A nanobody against the ribonuclease VapC

The target was the ribonuclease VapC from Verrucomicrobiota, possibly a single domain of it: MKYLLDVNVLVAWGWADHAEHDRVARWIGGVRRKGGTVLLTSAVPQLGFVRVSVQRTGGQVSPEAAGRVLAGMLRSLAGGHEFLPDDQEASQWPEWCQSAARTTDAHLIALAKAHGAELATLDQGIPGACVIP

The binder began as this nanobody of 120 residues: QVQLQESGGGLVQAGGSLRLSCAASGRTDGIEVMAWFRQTPGKEREFVAAIRMSDGKALYADSVKGRLTISRGNAKNTVSLQMNVLKPDDTAVYYCAAFEIVGNIFYAYWGQGTQVTVSS

This is the structural model for those sequences.
Amino acid sequence: MKYLLDVNVLVAWGWADHAEHDRVARWIGGVRRKGGTVLLTSAVPQLGFVRVSVQRTGGQVSPEAAGRVLAGMLRSLAGGHEFLPDDQEASQWPEWCQSAARTTDAHLIALAKAHGAELATLDQGIPGACVIP
Amino acid sequence: QVQLQESGGGLVQAGGSLRLSCAASGRTDGIEVMAWFRQTPGKEREFVAAIRMSDGKALYADSVKGRLTISRGNAKNTVSLQMNVLKPDDTAVYYCAAFEIVGNIFYAYWGQGTQVTVSS
């Protein structure tokens, strides 16, 4: 089973005070224990994590420092992570994507499906996504 | 693991000054950044100023540059916010925050907030 991690999952995972941190940490631990599961990240969710982390610290955490934290998070998956290059063009959109706020969600769903993965997310409003329990 | 206590809030006339203080207690050895945020009712919490505890480098929101100064205090793990030339728009609850990285995880700690009210 392959899961592409949404930006909100990375943020909740990487910030211990996030309201959903325990939920995401528990889910990641659970899927890692099952075996045969690969957790994917791609450029858009990784950049989202870096941007949020810089903004949340008023710029005192640099993009480089936030990137190092992200790299450490992914290394903790001990080979259970793969980087998925983003090969999806922004030329086609599903019918449910009717607003600017949904464009990233729709893009990530398409990327996940093209590579036999599910999009793992905290957002219950994304058709076809795996909402982390 | 880290508790933050703000002090120094109050009522002041426009053009006046206040000095806010925040002290961190508990397991404070790993704190890398301390900061001030503020919030008015019905709005999101807004960044004001942050200081890197290792060298005192400060960064400010554009809206407060030149009027507010964050500095490390005399006591360890203490920061202050000197607020000069206060405007009614500065009225808010001011929150102290501390940030650390432990392993591969960011931690943020928040104080209870202190009210600053600037009357015209």
């Amino acid at each position: 089973m392959k899961y592409l991690l949404d930006v909100n999952v990375l943020v909740a995972w990487g910030w211990a005070d996030h309201a959903e941190h325990d939920r995401v940490a528990r889910w990641i631990g659970g899927v890692r224990r099952k075996g045969g599961t690969v957790l994917l990240t791609s450029a858009v969710p990784q950049l989202g994590f870096v941007r949020v982390s810089v903004q949340r610290t008023g710029g005192q955490v640099s993009p480089e420092a936030a990137g190092r934290v992200l790299a450490g998070m992914l290394r903790s998956l001990a080979g259970g992570h793969e980087f998925l290059p983003d090969d999806q063009e922004a030329s086609q959109w599903p019918e449910w994507c009717q607003s600017a706020a949904r464009t990233t969600d729709a893009h990530l769903i398409a990327l996940a499906k093209a590579h036999g993965a599910e999009l793992a997310t905290l957002d219950q409003g994304i058709p076809g996504a795996c909402v982390i329990p | 693991q880290v508790q933050l206590q703000e002090s120094g809030g109050g009522l002041v006339q426009a053009g006046g000054s206040l000095r806010l203080s925040c002290a961190a207690s508990g397991r404070t050895d790993g704190i890398e950044v301390m900061a001030w945020f503020r919030q008015t009712p019905g709005k999101e919490r807004e960044f004001v100023a942050a200081i890197r505890m290792s060298d005192g480098k400060a960064l400010y929101a554009d809206s407060v540059k030149g009027r507010l100064t964050i500095s490390r205090g005399n006591a360890k793990n203490t920061v202050s916010l000197q607020m000069n030339v206060l405007k009614p728009d500065d009225t808010a609850v001011y929150y102290c925050a501390a940030f650390e990285i432990v392993g591969n995880i960011f931690y943020a700690y928040w104080g209870q907030g202190t009210q600053v009210t600037v009357s015209s």

Let us look at the site, numbering each chain sequentially rather than by an antibody scheme. The binder's CDR3 loop lay across target residues Gly14 to Ala16 and the helices beside them. Within that loop, Phe106 sat among mostly nonpolar side chains, Phe99 rested on target Trp15, Arg56 and Thr57, and Asn104 reached target Gly72. Alongside, CDR1, CDR2 and framework residue Phe47 met the target loop running from Gly58 to Gln60.

Every structure and outcome here was predicted by a model, and none was tested in an experiment.

Trial 1. Binder Leu59 went to Ile and Phe99 to Trp, and the predicted grip on the target loosened relative to the starting design. In CDR2, Ile59 kept target Gln60 but lost Gly59. In CDR3, Trp99 kept target Thr57 but lost Trp15 and Arg56. The larger ring may have fitted poorly, though either change could have been responsible.

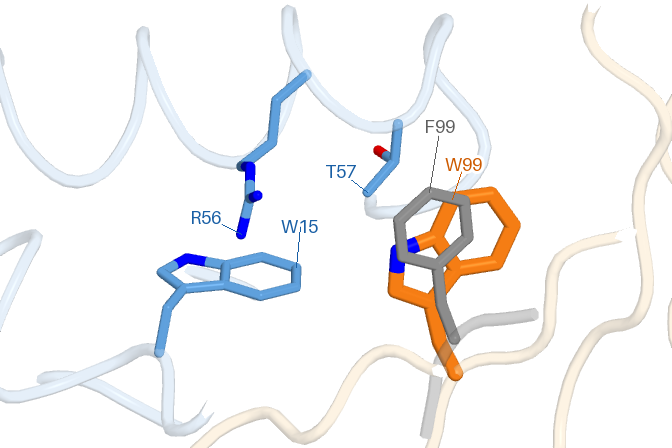
Binder Phe99 to Trp, with the old side chain in gray, the new one in orange, and target Trp15, Arg56 and Thr57 in blue. Here and below, any dashes link polar atoms that lie close in one sampled model; the description keeps to bonds found in a majority of the models.

Trial 2. Changing binder Ala58 to Ser and Ala108 to Leu seemed to hurt predicted binding. Ala58 had only grazed target Gln60, while Ala108, in CDR3, had rested against target Trp15. The variant could not be placed reliably on the target. Leucine may have crowded Trp15, but its effect was not separated from that of the serine.

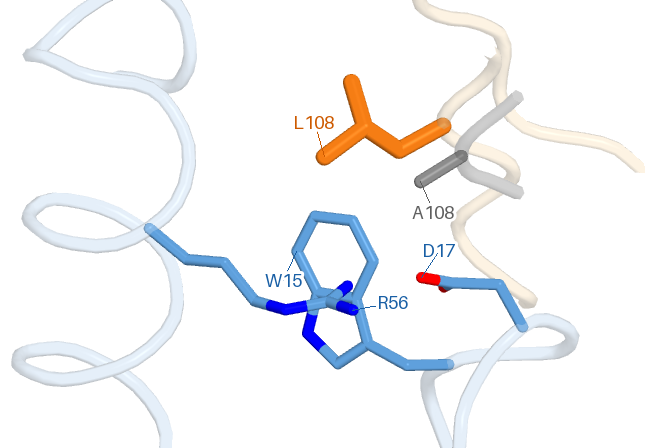
Binder Ala108 to Leu, beside target Trp15, Asp17 and Arg56.

Trial 3. Compared with the best design so far, the binder carrying Ile101 to Thr showed essentially no change in predicted affinity. This CDR3 isoleucine had leaned on target Val69, which the smaller, more polar threonine only brushed. That nonpolar contact apparently contributed little, and the change was not kept.

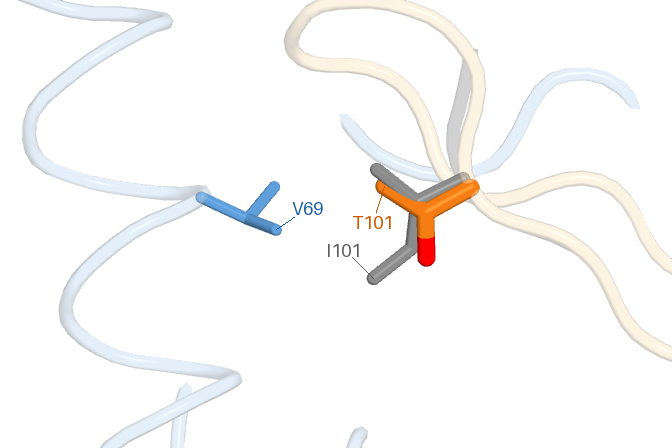
Binder Ile101 to Thr, with target Val69.

Trial 4. With binder Phe99 changed to Tyr, the modelled grip weakened. Tyrosine still lay against target Trp15 and Thr57, but traded packing on Arg56 for a hydrogen bond to its backbone. Both replacements at position 99 had lost that packing, which suggested that it was worth more than the new polar bond.

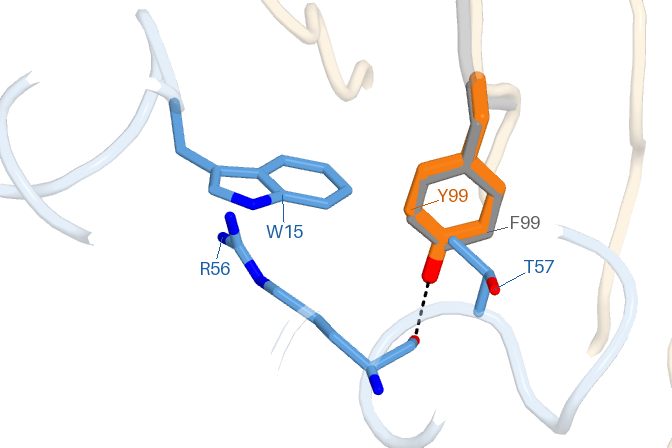
Binder Phe99 to Tyr, with target Trp15, Arg56 and Thr57.

Trial 5. Binder Tyr107 to Arg seemed not to matter for computed binding. Either side chain rested on target Ala16, so this CDR3 position apparently did not need a ring. Nearby, binder Ile105 gained contact with target Trp15, and binder Ala108 made a backbone hydrogen bond to target Asp17, without evident benefit. Tyrosine stayed.

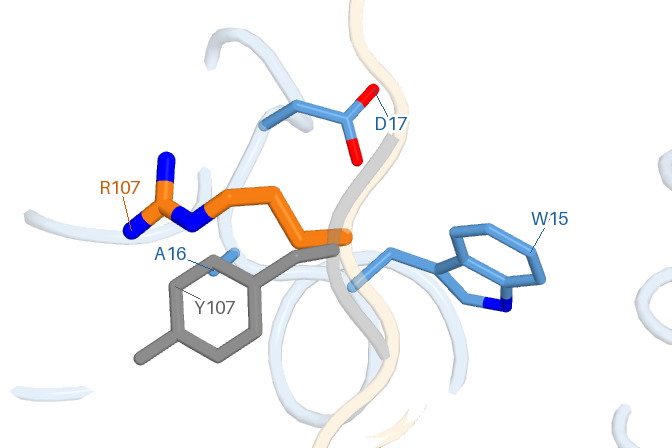
Binder Tyr107 to Arg, near target Trp15, Ala16 and Asp17.

Trial 6. Against the best design so far, the binder carrying Phe106 to Tyr showed a large loss of predicted affinity. Phenylalanine had nestled among target Trp15, Phe49, Ser53, Val61, Ala66 and Val69, its backbone hydrogen-bonded to those of Gly14 and Ala16. The variant had no dependable bound structure. The added hydroxyl probably lacked room or a suitable partner in this largely nonpolar pocket.

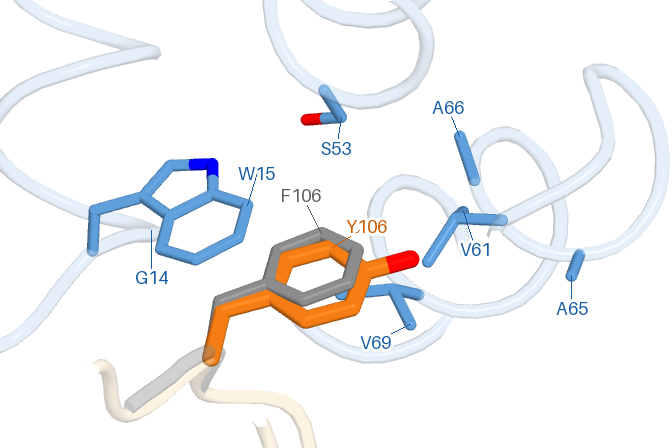
Binder Phe106 to Tyr, among target residues including Trp15, Ser53, Val61 and Val69.

Trial 7. With binder Ile51 changed to Leu and Phe106 to Met, the predicted grip neither tightened nor loosened appreciably. Position 51, in CDR2, still only skimmed target Gln60. Methionine kept the backbone bonds and much of the pocket but lost target Phe49 and Val61, while binder Ile105 lost target Gly14. A flexible nonpolar chain seemed an adequate substitute in this pairing. Neither change was kept.

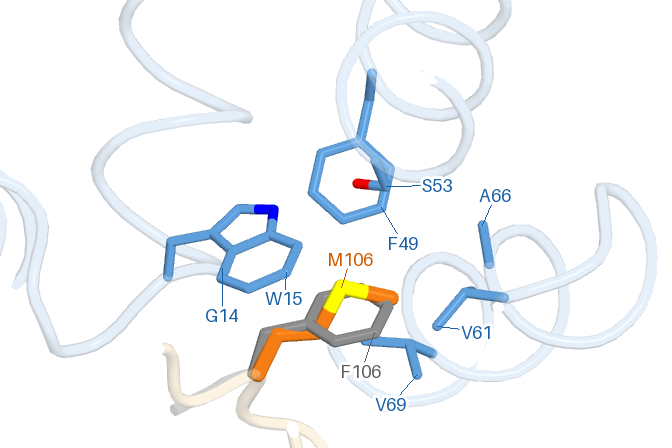
Binder Phe106 to Met, among target residues including Trp15, Phe49, Val61 and Val69.

Trial 8. Binder Ala58 to Val, together with Ile105 to Gly, appeared to harm modelled binding. Ala58 had hardly met target Gln60, whereas Ile105, in CDR3, had touched target Gly14, Ala16 and His21. The variant's placement was uncertain. Glycine removed a side chain and may have made the loop too flexible, but the valine could also have been responsible.

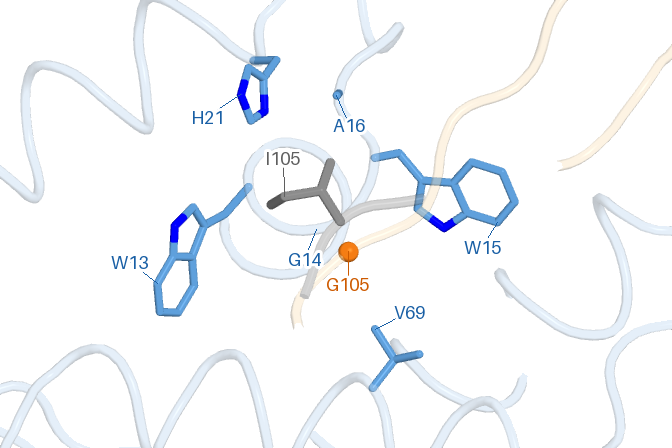
Binder Ile105 to Gly, near target residues including Gly14, Ala16 and His21.

Trial 9. Relative to the best design so far, the binder carrying Asn104 to Leu showed a steep fall in computed affinity. Asparagine had lain against target Gly72 and Met73 and hydrogen-bonded to the Gly72 backbone. No trustworthy arrangement emerged for the variant. Leucine's side chain, similar in size, could not make that bond, which was the likely problem.

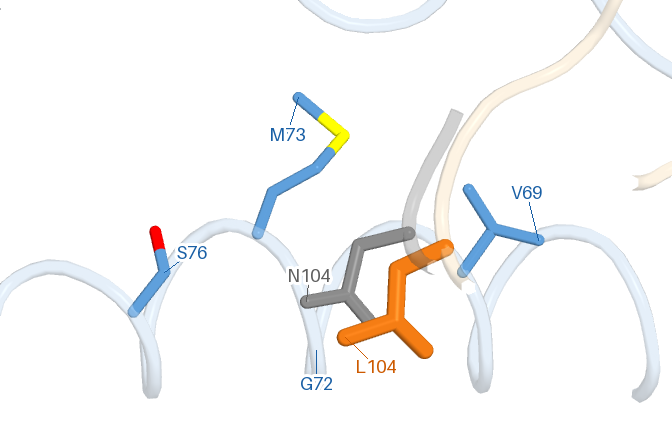
Binder Asn104 to Leu, with target Val69, Gly72, Met73 and Ser76.

Trial 10. When binder Phe106 went to Thr, the expected grip loosened greatly. The model could not settle on a bound position, so the new contacts were unknown. Short, branched and polar, threonine probably could not fill the space between target Trp15 and Val69 as phenylalanine and methionine had.

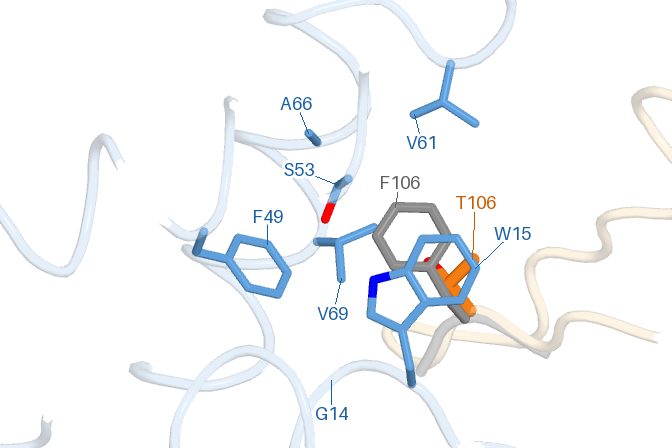
Binder Phe106 to Thr, among target residues including Trp15, Phe49, Ala66 and Val69.

Trial 11. Binder Ile105 to His, together with Ala108 to Gly, seemed to help predicted binding. Histidine kept target Gly14 but gave up Ala16 and His21. Gly108 lost the contact with target Trp15 and made a backbone hydrogen bond to target Asp17, perhaps helped by glycine's freedom to bend. Neither change could be credited alone, and both entered the best design so far.

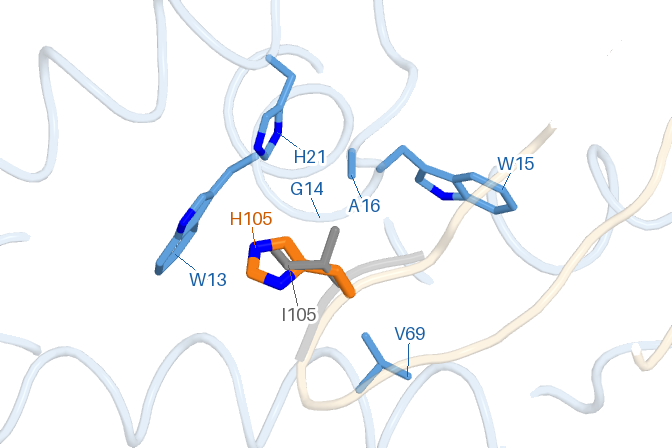
Binder Ile105 to His, near target residues including Trp13, Gly14, Ala16 and His21.

Trial 12. Compared with that new best design, the binder carrying His105 to Arg showed a gain in predicted affinity. Arginine kept target Gly14, added packing against target Trp13 and hydrogen-bonded to the Trp13 backbone. Its long chain, tipped with hydrogen-bond donors, plausibly reached a carbonyl that histidine had not. Arg105 was carried forward.

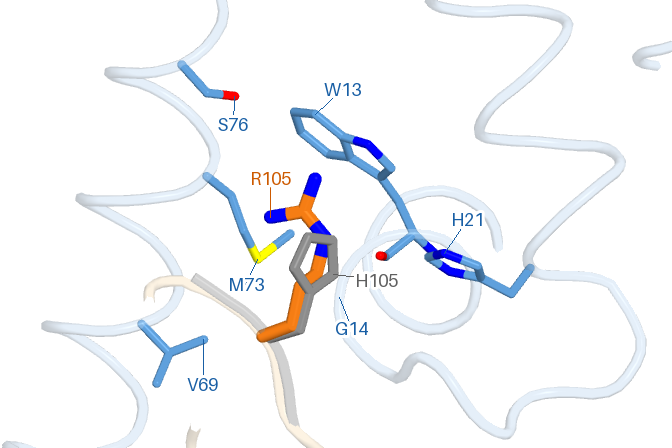
Binder His105 to Arg, near target residues including Trp13, Gly14 and His21.

Trial 13. With binder Glu32 changed to Leu, the modelled grip tightened. Neither residue at this CDR1 position made steady contact with the target, so the contacts did not explain the result. Removing a negative charge or altering the loop's shape might have acted indirectly. Leu32 joined Arg105 and Gly108 in the best design so far.

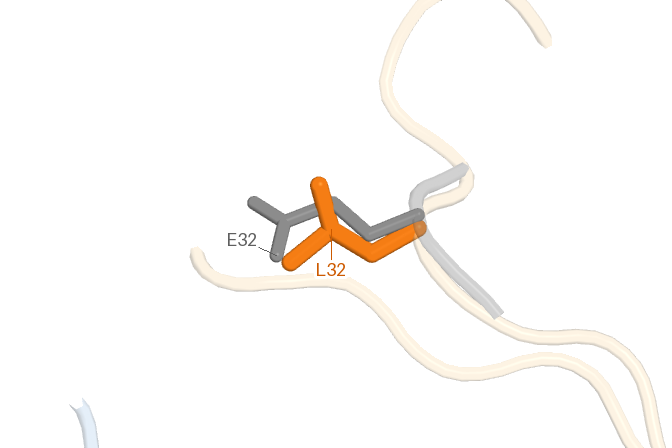
Binder Glu32 to Leu, with no target residue close enough to be drawn.

Trial 14. Binder Ala50 to Phe, along with Phe106 to Trp, seemed to hurt computed binding. Trp106 kept its backbone bonds, lost target Phe49, reached Thr57 and hydrogen-bonded to Ser53. In CDR2, Phe50 lost the backbone bond to target Gln60 and lay on Arg56, Thr57 and Gly58 instead. Its neighbours shifted too: binder Phe47 lost target Gly58, binder Leu59 moved from target Gly59 and Gln60 to Gly58, and binder Leu32 and Arg52 picked up target Val61 and Gln60, respectively. The combined bulk may have disturbed the fit, and both changes were dropped.

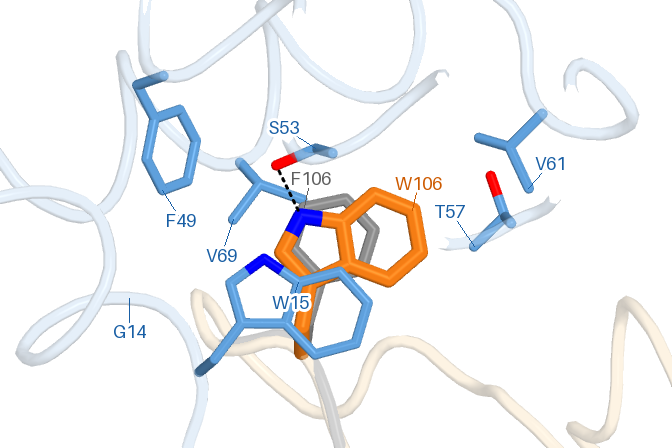
Binder Phe106 to Trp, among target residues including Trp15, Phe49, Ser53 and Thr57.

Trial 15. Against the best design so far, the binder carrying Val33 to Tyr showed a large loss of expected affinity. This CDR1 position still touched target Gln60, and binder Ala50 gained packing there. However, binder Lys57 lost its backbone bond to Gln60, binder Leu59 lost contact with the same residue, and binder Phe99 lost target Arg56. The big ring probably pushed its neighbours out of place.

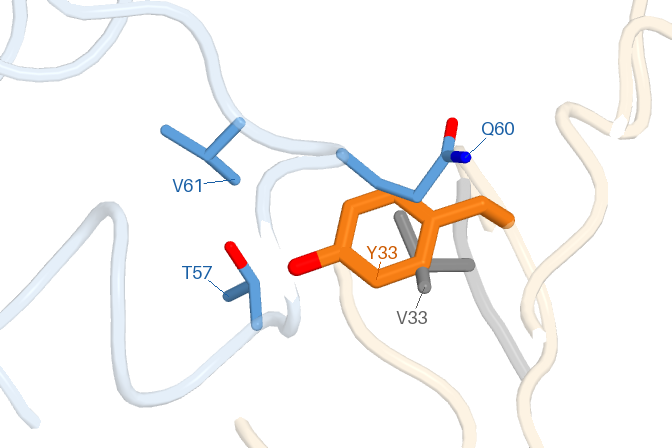
Binder Val33 to Tyr, with target Thr57, Gln60 and Val61.

Trial 16. When binder Val33 went to Ile, the predicted grip loosened. Isoleucine still rested on target Gln60, and binder Ala50 again gained packing there, so the contacts offered no clear cause. Taken with tyrosine, the result suggested a tight space where even one extra carbon was costly. Valine stayed.

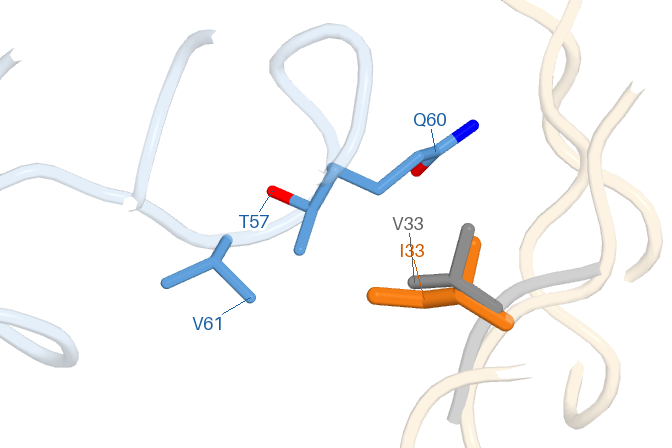
Binder Val33 to Ile, with target Thr57, Gln60 and Val61.

Trial 17. Binder Val102 to Arg seemed to make little difference to modelled binding. Although in CDR3, neither side chain touched the target consistently, which may be why such a shift in size and charge was tolerated. The change was not kept.

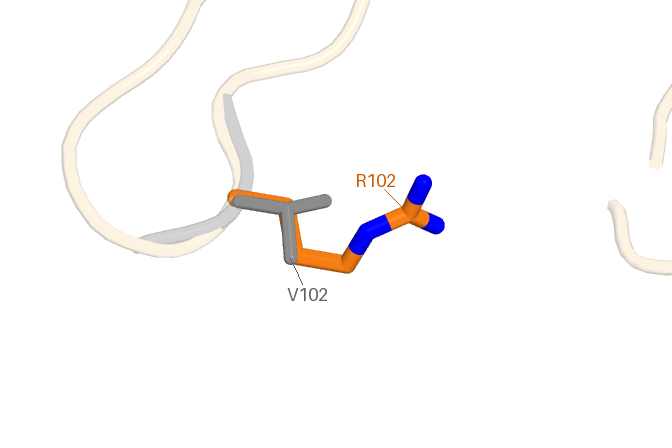
Binder Val102 to Arg, with no target residue near enough to be shown.

Trial 18. Binder Asn104 to Leu, now made in the design carrying Leu32, Arg105 and Gly108, brought a large loss of predicted affinity against the best design so far. This time the contacts could be read: leucine still touched target Gly72, but lost the hydrogen bond to its backbone and the contact with Met73. That supported the idea that this spot needed a polar side chain.

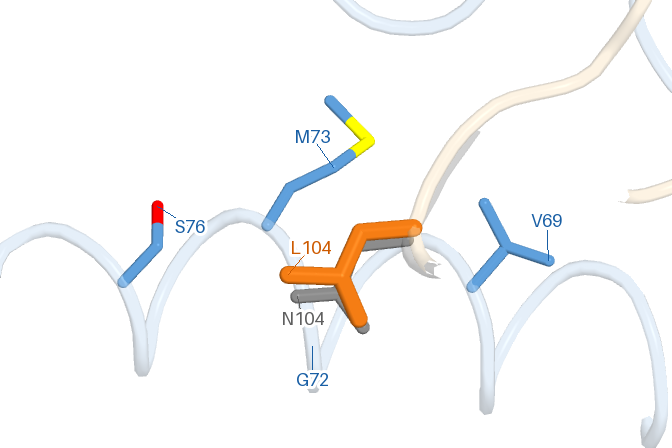
Binder Asn104 to Leu, beside target Val69, Gly72, Met73 and Ser76.

The best design overall came from trial 13 and combined Glu32 to Leu, Ile105 to Arg and Ala108 to Gly. It was predicted to bind far better than the starting nanobody. Its interface was modelled with confidence and also included a hydrogen bond from binder framework residue Trp110 to target Asp17.

Its sequence was: QVQLQESGGGLVQAGGSLRLSCAASGRTDGILVMAWFRQTPGKEREFVAAIRMSDGKALYADSVKGRLTISRGNAKNTVSLQMNVLKPDDTAVYYCAAFEIVGNRFYGYWGQGTQVTVSS

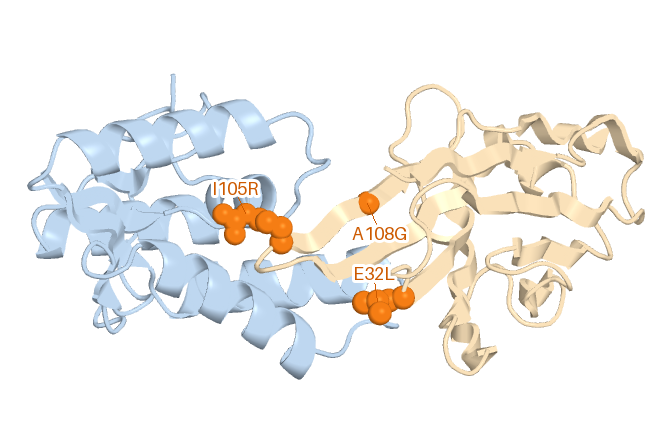
The whole final complex, with the target in pale blue, the binder in pale orange and the side chains that differ from the start as orange spheres.

So what did this target want from a binder? In CDR3, the predictions favored a sizeable nonpolar side chain at 106, filling the pocket by target Trp15 and Val69 while its backbone paired with Gly14 and Ala16. Phenylalanine served, and methionine seemed tolerable. They also favored phenylalanine at 99, and side chains that hydrogen-bonded to the target's backbone: Asn104 to Gly72, and Arg105 to Trp13. Glycine at 108, bonded to target Asp17, belonged to the preferred design but was never tried alone.

Around target Gln60, the predictions favored a compact valine at binder position 33 and intact backbone bonds from binder Ala50 and Lys57. They preferred leucine to glutamate at 32, for unclear reasons, and were indifferent to the changes tried at 101, 102 and 107. They argued against tyrosine or threonine at 106, leucine at 104, and anything tried at 33 or 99 that was larger than the original residue.